# Side-chain swaps in a nanobody against a rhodanese domain

The target, a rhodanese domain-containing protein from Percomorphaceae: MAGADSGTVSYEELKQLLANNPNLFLVDVRNKDEWDNGHIPRAIHIQLDTVEAAFSMNPEDFRAKYGVGKPPLDSPNMVFYCRTGKRSAQGLCKVKHMGYVNVRNYPGSYTEWSEREGRGSS

The starting binder, a 113-residue nanobody (VHH): QVQLVESGGGLVQPGRSLRLSCAASGYSGSFQFMAWYRQAPGKQRELVASIDKYGTAYYADSVKGRFTISRDNGKNTVYLQMNSLKPEDTAVYYCNVGYTEYWGQGTQVTVSS

The site on the target took in helix residues such as L18, A19, W35 and R63, the strand residue I44, and loops around P22, R42 and G67. The binder met it with all three CDR loops and with framework residues Y37, L47 and W103.

Every structure and binding outcome here came from computation, and none from measurement. Numbering is sequential along each chain, without an antibody scheme. Each variant carried one swap in the binder and was compared with the current lead, initially the starting design.

## Q32F

With Q32F, predicted binding came out weaker than for the starting design. In CDR1, glutamine had rested against target I44 and shared a backbone hydrogen bond with target G67. The variant could not be placed reliably, so any clash from the rigid ring remained conjecture.

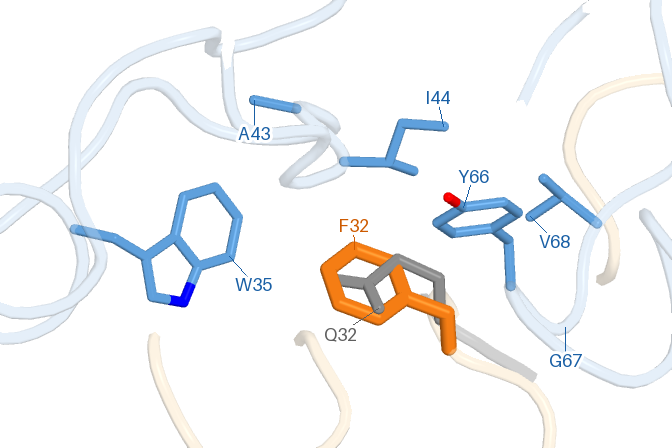
Q32F near target I44 and G67, with the old side chain gray, the new one orange and target residues blue. Dashes in these pictures mark polar contacts in a single prediction; the discussion ignores those that don't recur across predictions.

## Y99H

With Y99H, the predicted affinity fell. This CDR3 tyrosine had lain against target N23, F25 and G69. Histidine is smaller and more polar, but its binding geometry was too uncertain to show what it changed.

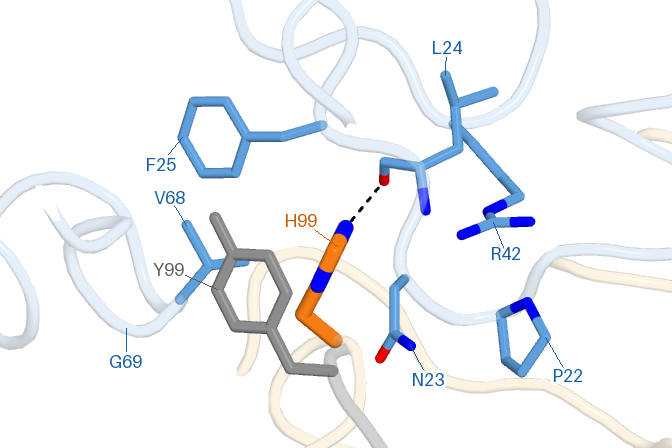
Y99H near target N23, F25 and G69.

## Y99F

Y99F showed a large rise in predicted affinity and became the current lead. Without the hydroxyl, the ring left target N23, F25 and G69 for target R63, while binder F33 gained contact with target V68. Removing the hydroxyl may have let the ring settle in a more favorable spot.

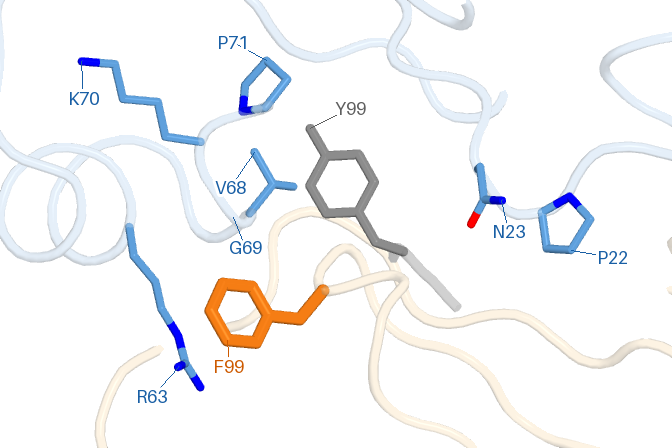
Y99F near target N23, R63, V68 and G69.

## Y58S

Y58S pushed predicted binding downward. In the current lead, this CDR2 tyrosine hydrogen-bonded to target K15 and leaned on target P41. Serine, probably too short, made no lasting contact, and binder L47 also lost target L18.

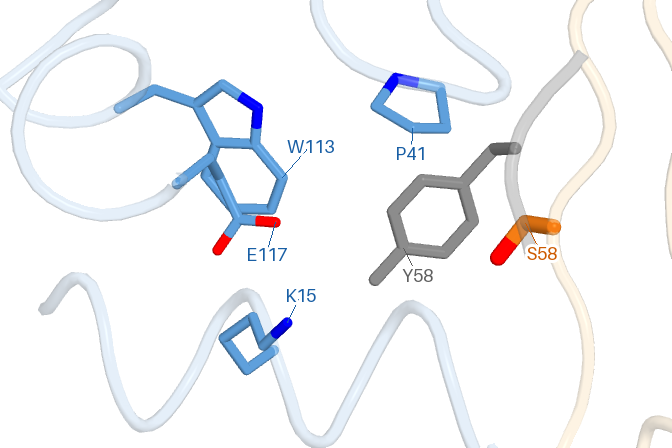
Y58S near target K15 and P41.

## Y27E

Owing to Y27E, the modelled complex weakened greatly. The CDR1 tyrosine had lain against target R63 and hydrogen-bonded to its backbone. Glutamate formed a salt bridge with that arginine, and the binder shifted. Pairing the charges apparently could not replace the tyrosine's fit.

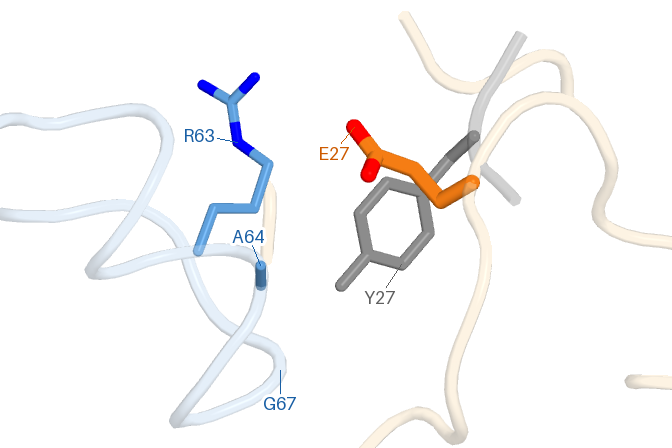
Y27E near target R63.

## Y27Q

With Y27Q, predicted binding came out far weaker than for the current lead. Glutamine only grazed target R63. Binder L47 also lost target L18, and binder Y58 its hydrogen bond to target K15. Both replacements suggested that position 27 benefited from tyrosine's broad ring and the reach of its hydroxyl.

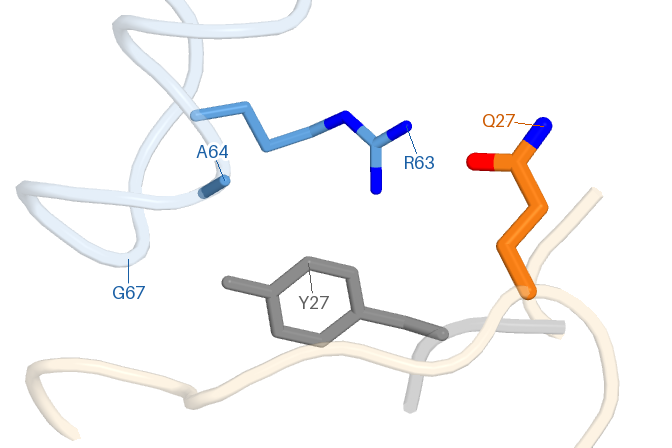
Y27Q near target R63.

## Y54E

With Y54E, the predicted affinity rose, and the swap joined Y99F in the current lead. This CDR2 tyrosine had only brushed target W35, whereas glutamate both nestled against it and formed a hydrogen bond. A carboxylate is a good acceptor for tryptophan's ring NH, which plausibly explained the gain.

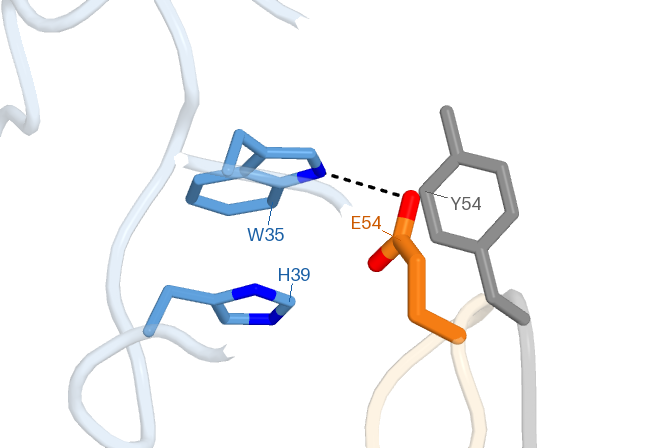
Y54E near target W35 and H39.

## G98Y

G98Y showed a large drop in predicted affinity. Tyrosine kept this CDR3 glycine's backbone hydrogen bond to target G69 and added contacts with target P22 and R42. Other binder residues gained contacts too, but binder Y27 and D52 lost their hydrogen bonds to target R63 and H39, and binder Q32 left target I44. Making room for the ring seemed to disturb the wider interface.

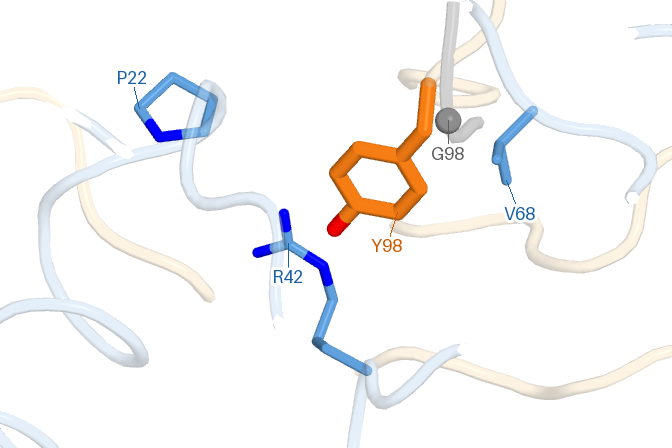
G98Y near target P22, R42 and V68.

## F99L

F99L pushed predicted binding sharply downward. Phenylalanine now lay against target R63, V68 and G69, whereas leucine touched target F25 and V68. Despite new contacts from binder F33 and S50, the hydrogen bonds from binder Y37 to target R42 and binder Y58 to target K15 disappeared. Being hydrophobic was evidently not enough here.

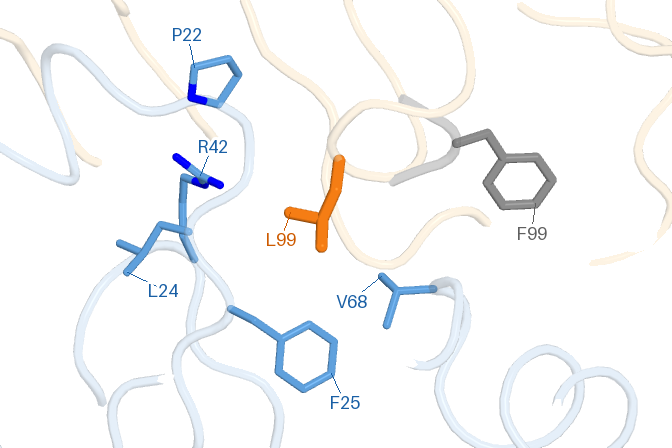
F99L near target F25 and V68, with the old binder laid onto the new pose.

## N96E

Owing to N96E, the modelled complex weakened markedly. Asparagine, at the base of CDR3, had skimmed target P22. Glutamate skimmed target P22 and R42 without forming a salt bridge, and binder Y58 lost its hydrogen bond to target K15. These small changes did not explain so large a loss.

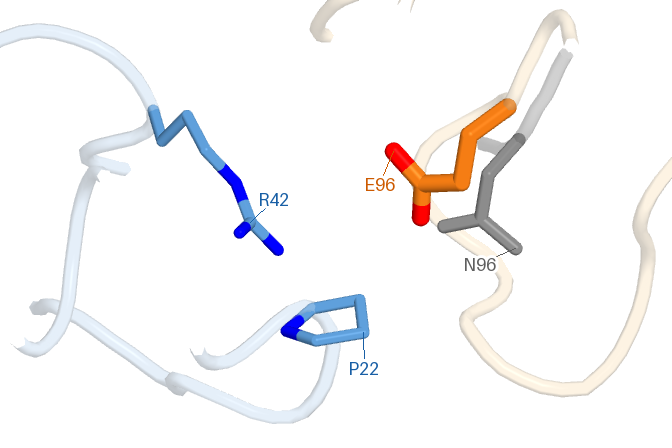
N96E near target P22 and R42.

## Y58D

With Y58D, predicted binding came out weaker than for the current lead. Aspartate still touched target P41 but lost the hydrogen bond to target K15, despite its complementary charge. Like serine, it may have been too short and polar to cover this patch.

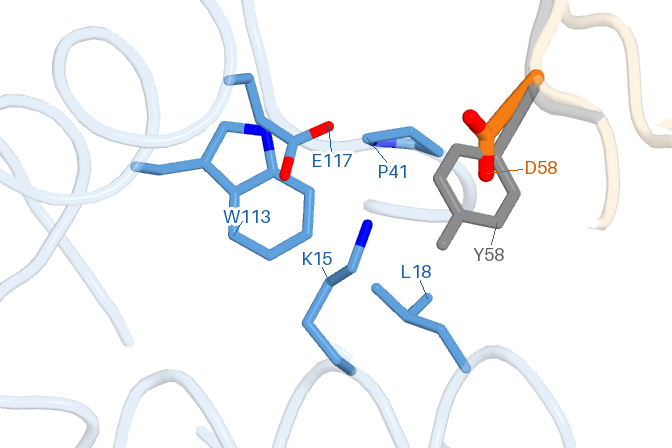
Y58D near target K15 and P41.

## F99Q

With F99Q, the predicted affinity stayed about where it was, and phenylalanine was kept. Glutamine held on to target V68, left R63 and G69, and hydrogen-bonded to the backbone of target L24. The binder shifted: its Y27 and Y37 lost hydrogen bonds, while its F33 gained target A43 and I44. A different arrangement apparently compensated, so a ring was not essential.

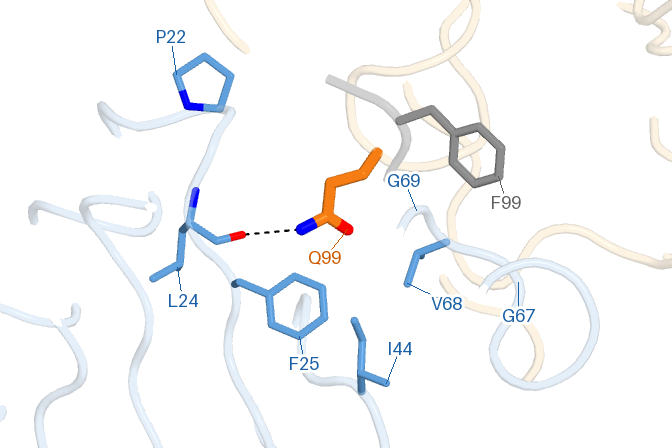
F99Q near target L24, V68 and G69.

## F33W

F33W showed a rise in predicted affinity and joined Y99F and Y54E in the current lead. In CDR1, tryptophan kept phenylalanine's contact with target R42 but gave up target V68. Binder T56 gained packing and a hydrogen bond with target H39, and binder F99 reached target G67. The larger ring may have helped indirectly, by adjusting how the loops sat.

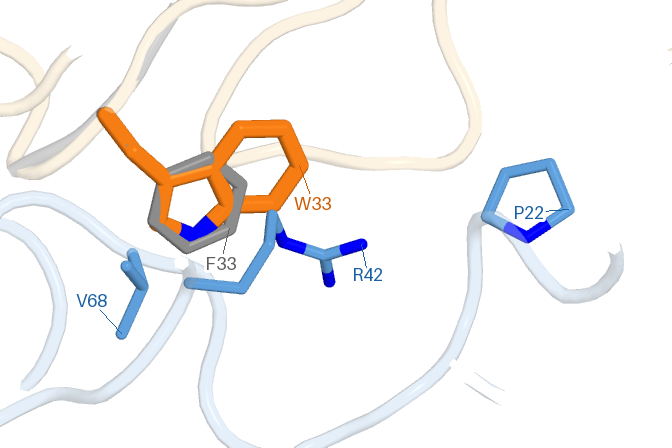
F33W near target R42 and V68.

## W33Q

W33Q pushed predicted binding steeply downward. Glutamine still touched target R42 and added a hydrogen bond to the backbone of target A43, but the binder moved. Although its Y58 and F99 found new contacts, its Y37 lost the hydrogen bond to target R42 and its L47 let go of target L18 and A19. An aromatic ring against the arginine probably helped keep the framework seated.

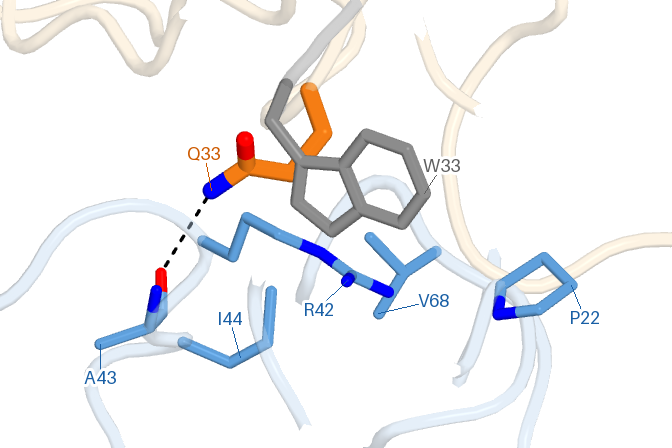
W33Q near target R42 and A43.

## G98L

Owing to G98L, the modelled complex became much weaker. No dependable structure emerged, so the fate of the backbone hydrogen bond to target G69 was unknown. Taken with G98Y, the result suggested that this position had little room or needed glycine's backbone freedom.

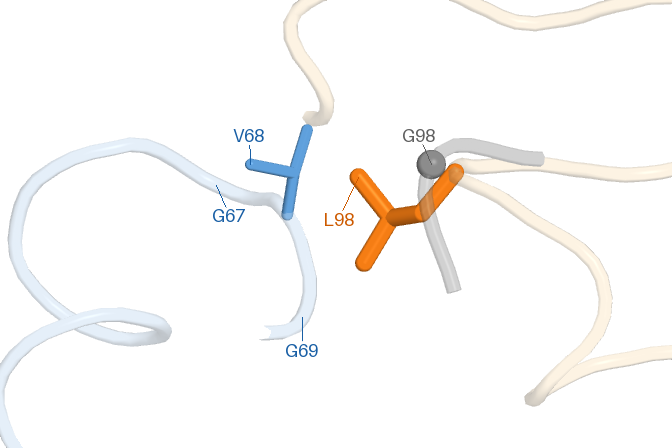
G98L near target G67, V68 and G69.

## S30T

With S30T, predicted binding came out about equal to that of the current lead, which kept serine. Both side chains made only glancing contact with target G67. Binder Q32 gained target V68, while binder E54 lost contact with target H39. This CDR1 position seemed peripheral enough to tolerate an extra methyl group.

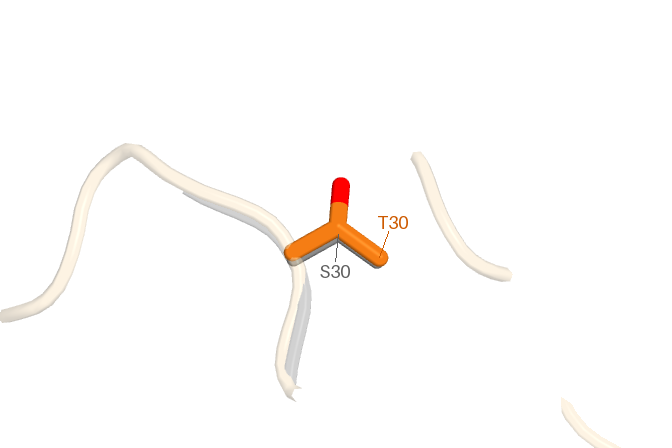
S30T, with no target residue close enough to be drawn.

## Y58R

With Y58R, the predicted affinity fell steeply. Arginine put a positive charge where tyrosine had met target K15 and P41. Repulsion from the lysine was possible, but the variant's placement was too uncertain to tell.

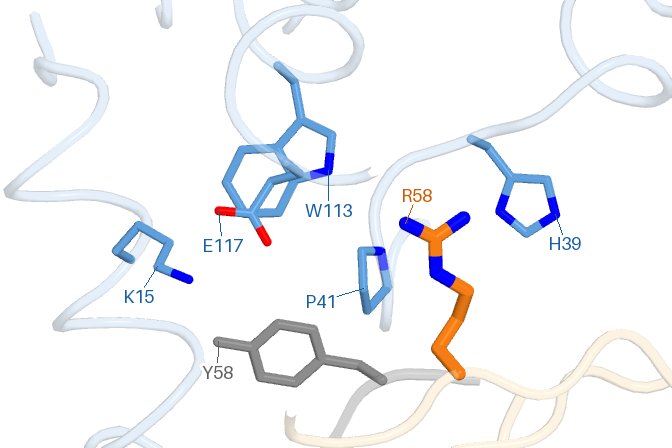
Y58R near target K15 and P41.

## F99Y

F99Y showed a drop in predicted affinity. With the hydroxyl restored, the ring left target R63, G67 and G69 and lay against target F25 and V68. Binder Y27 and W33 gained interactions, but binder T56 lost target H39, and binder G98 its backbone bond to target G69. Phenylalanine thus beat tyrosine in a second background, again with tyrosine lying toward target F25.

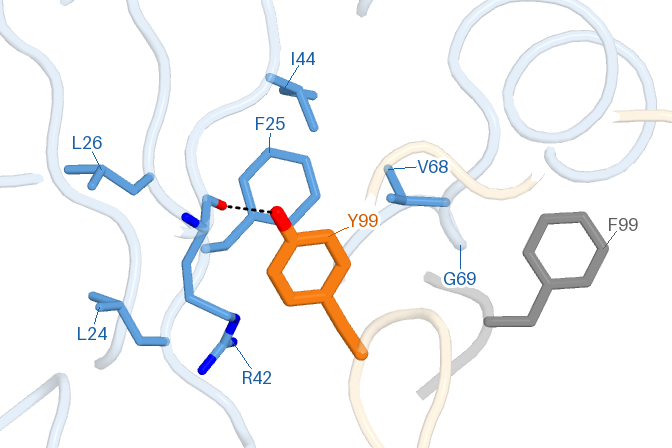
F99Y near target F25, V68 and G69, with the old binder laid onto the new pose.

## Y58M

Y58M left predicted binding essentially unmoved, and tyrosine was kept. Methionine lacked the hydrogen bond to target K15 but still covered target P41 and picked up target L18, which binder L47 released. A long, uncharged side chain therefore seemed to matter more than that particular bond.

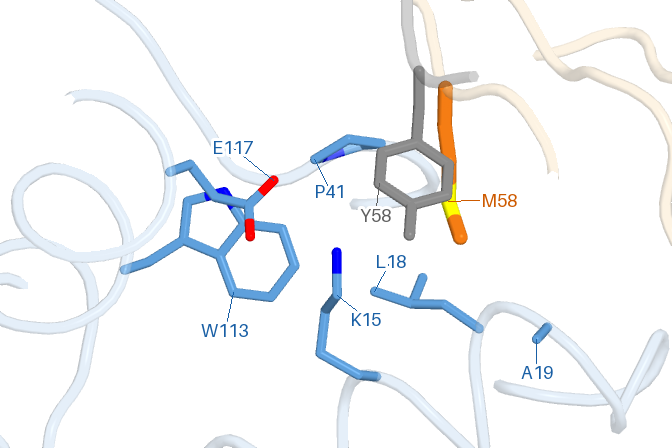
Y58M near target K15, L18 and P41.

## The final design

The best design combined F33W, Y54E and Y99F. It had a confidently modelled interface and was predicted to bind far more strongly than the starting nanobody.

Its sequence: QVQLVESGGGLVQPGRSLRLSCAASGYSGSFQWMAWYRQAPGKQRELVASIDKEGTAYYADSVKGRFTISRDNGKNTVYLQMNSLKPEDTAVYYCNVGFTEYWGQGTQVTVSS

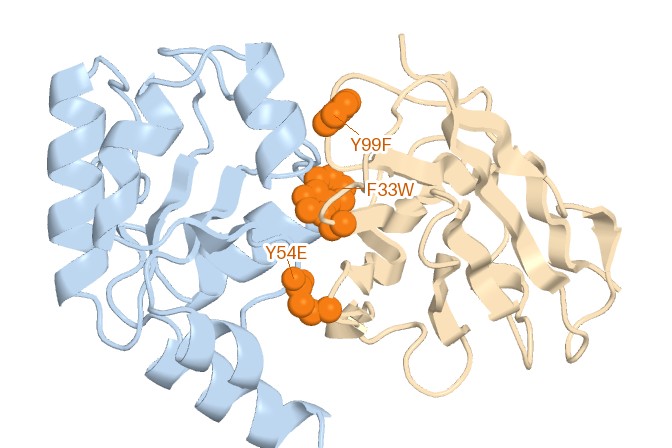
The whole final complex, with the target pale blue, the binder pale orange and the side chains changed by F33W, Y54E and Y99F as orange spheres.

## What this target wants from a binder

The predictions favored aromatic side chains near the target's arginines: tyrosine at binder position 27 and phenylalanine at 99 by target R63, and tryptophan at 33 against target R42. Position 99 followed no simple rule, since glutamine did about as well in a shifted pose, while tyrosine, histidine and leucine fared poorly.

In CDR2, they favored glutamate at 54 as a hydrogen-bond partner for target W35, and a long, uncharged residue at 58, tyrosine or methionine, over target P41. Binder Q32, N96 and G98 were best left alone among the options tried, and position 30 accepted serine or threonine.

Other binder contacts were never tested by a swap: D52 and T56 with target H39, Y37 with target P22 and R42, L47 with target L18 and A19, and T100 and W103 around target P22.

The predictions argued against bulk at binder position 98, flexible polar replacements for the rings at 27 and 33, and short or charged residues at 58. A new salt bridge or hydrogen bond was often a poor trade when the rest of the binder had to move.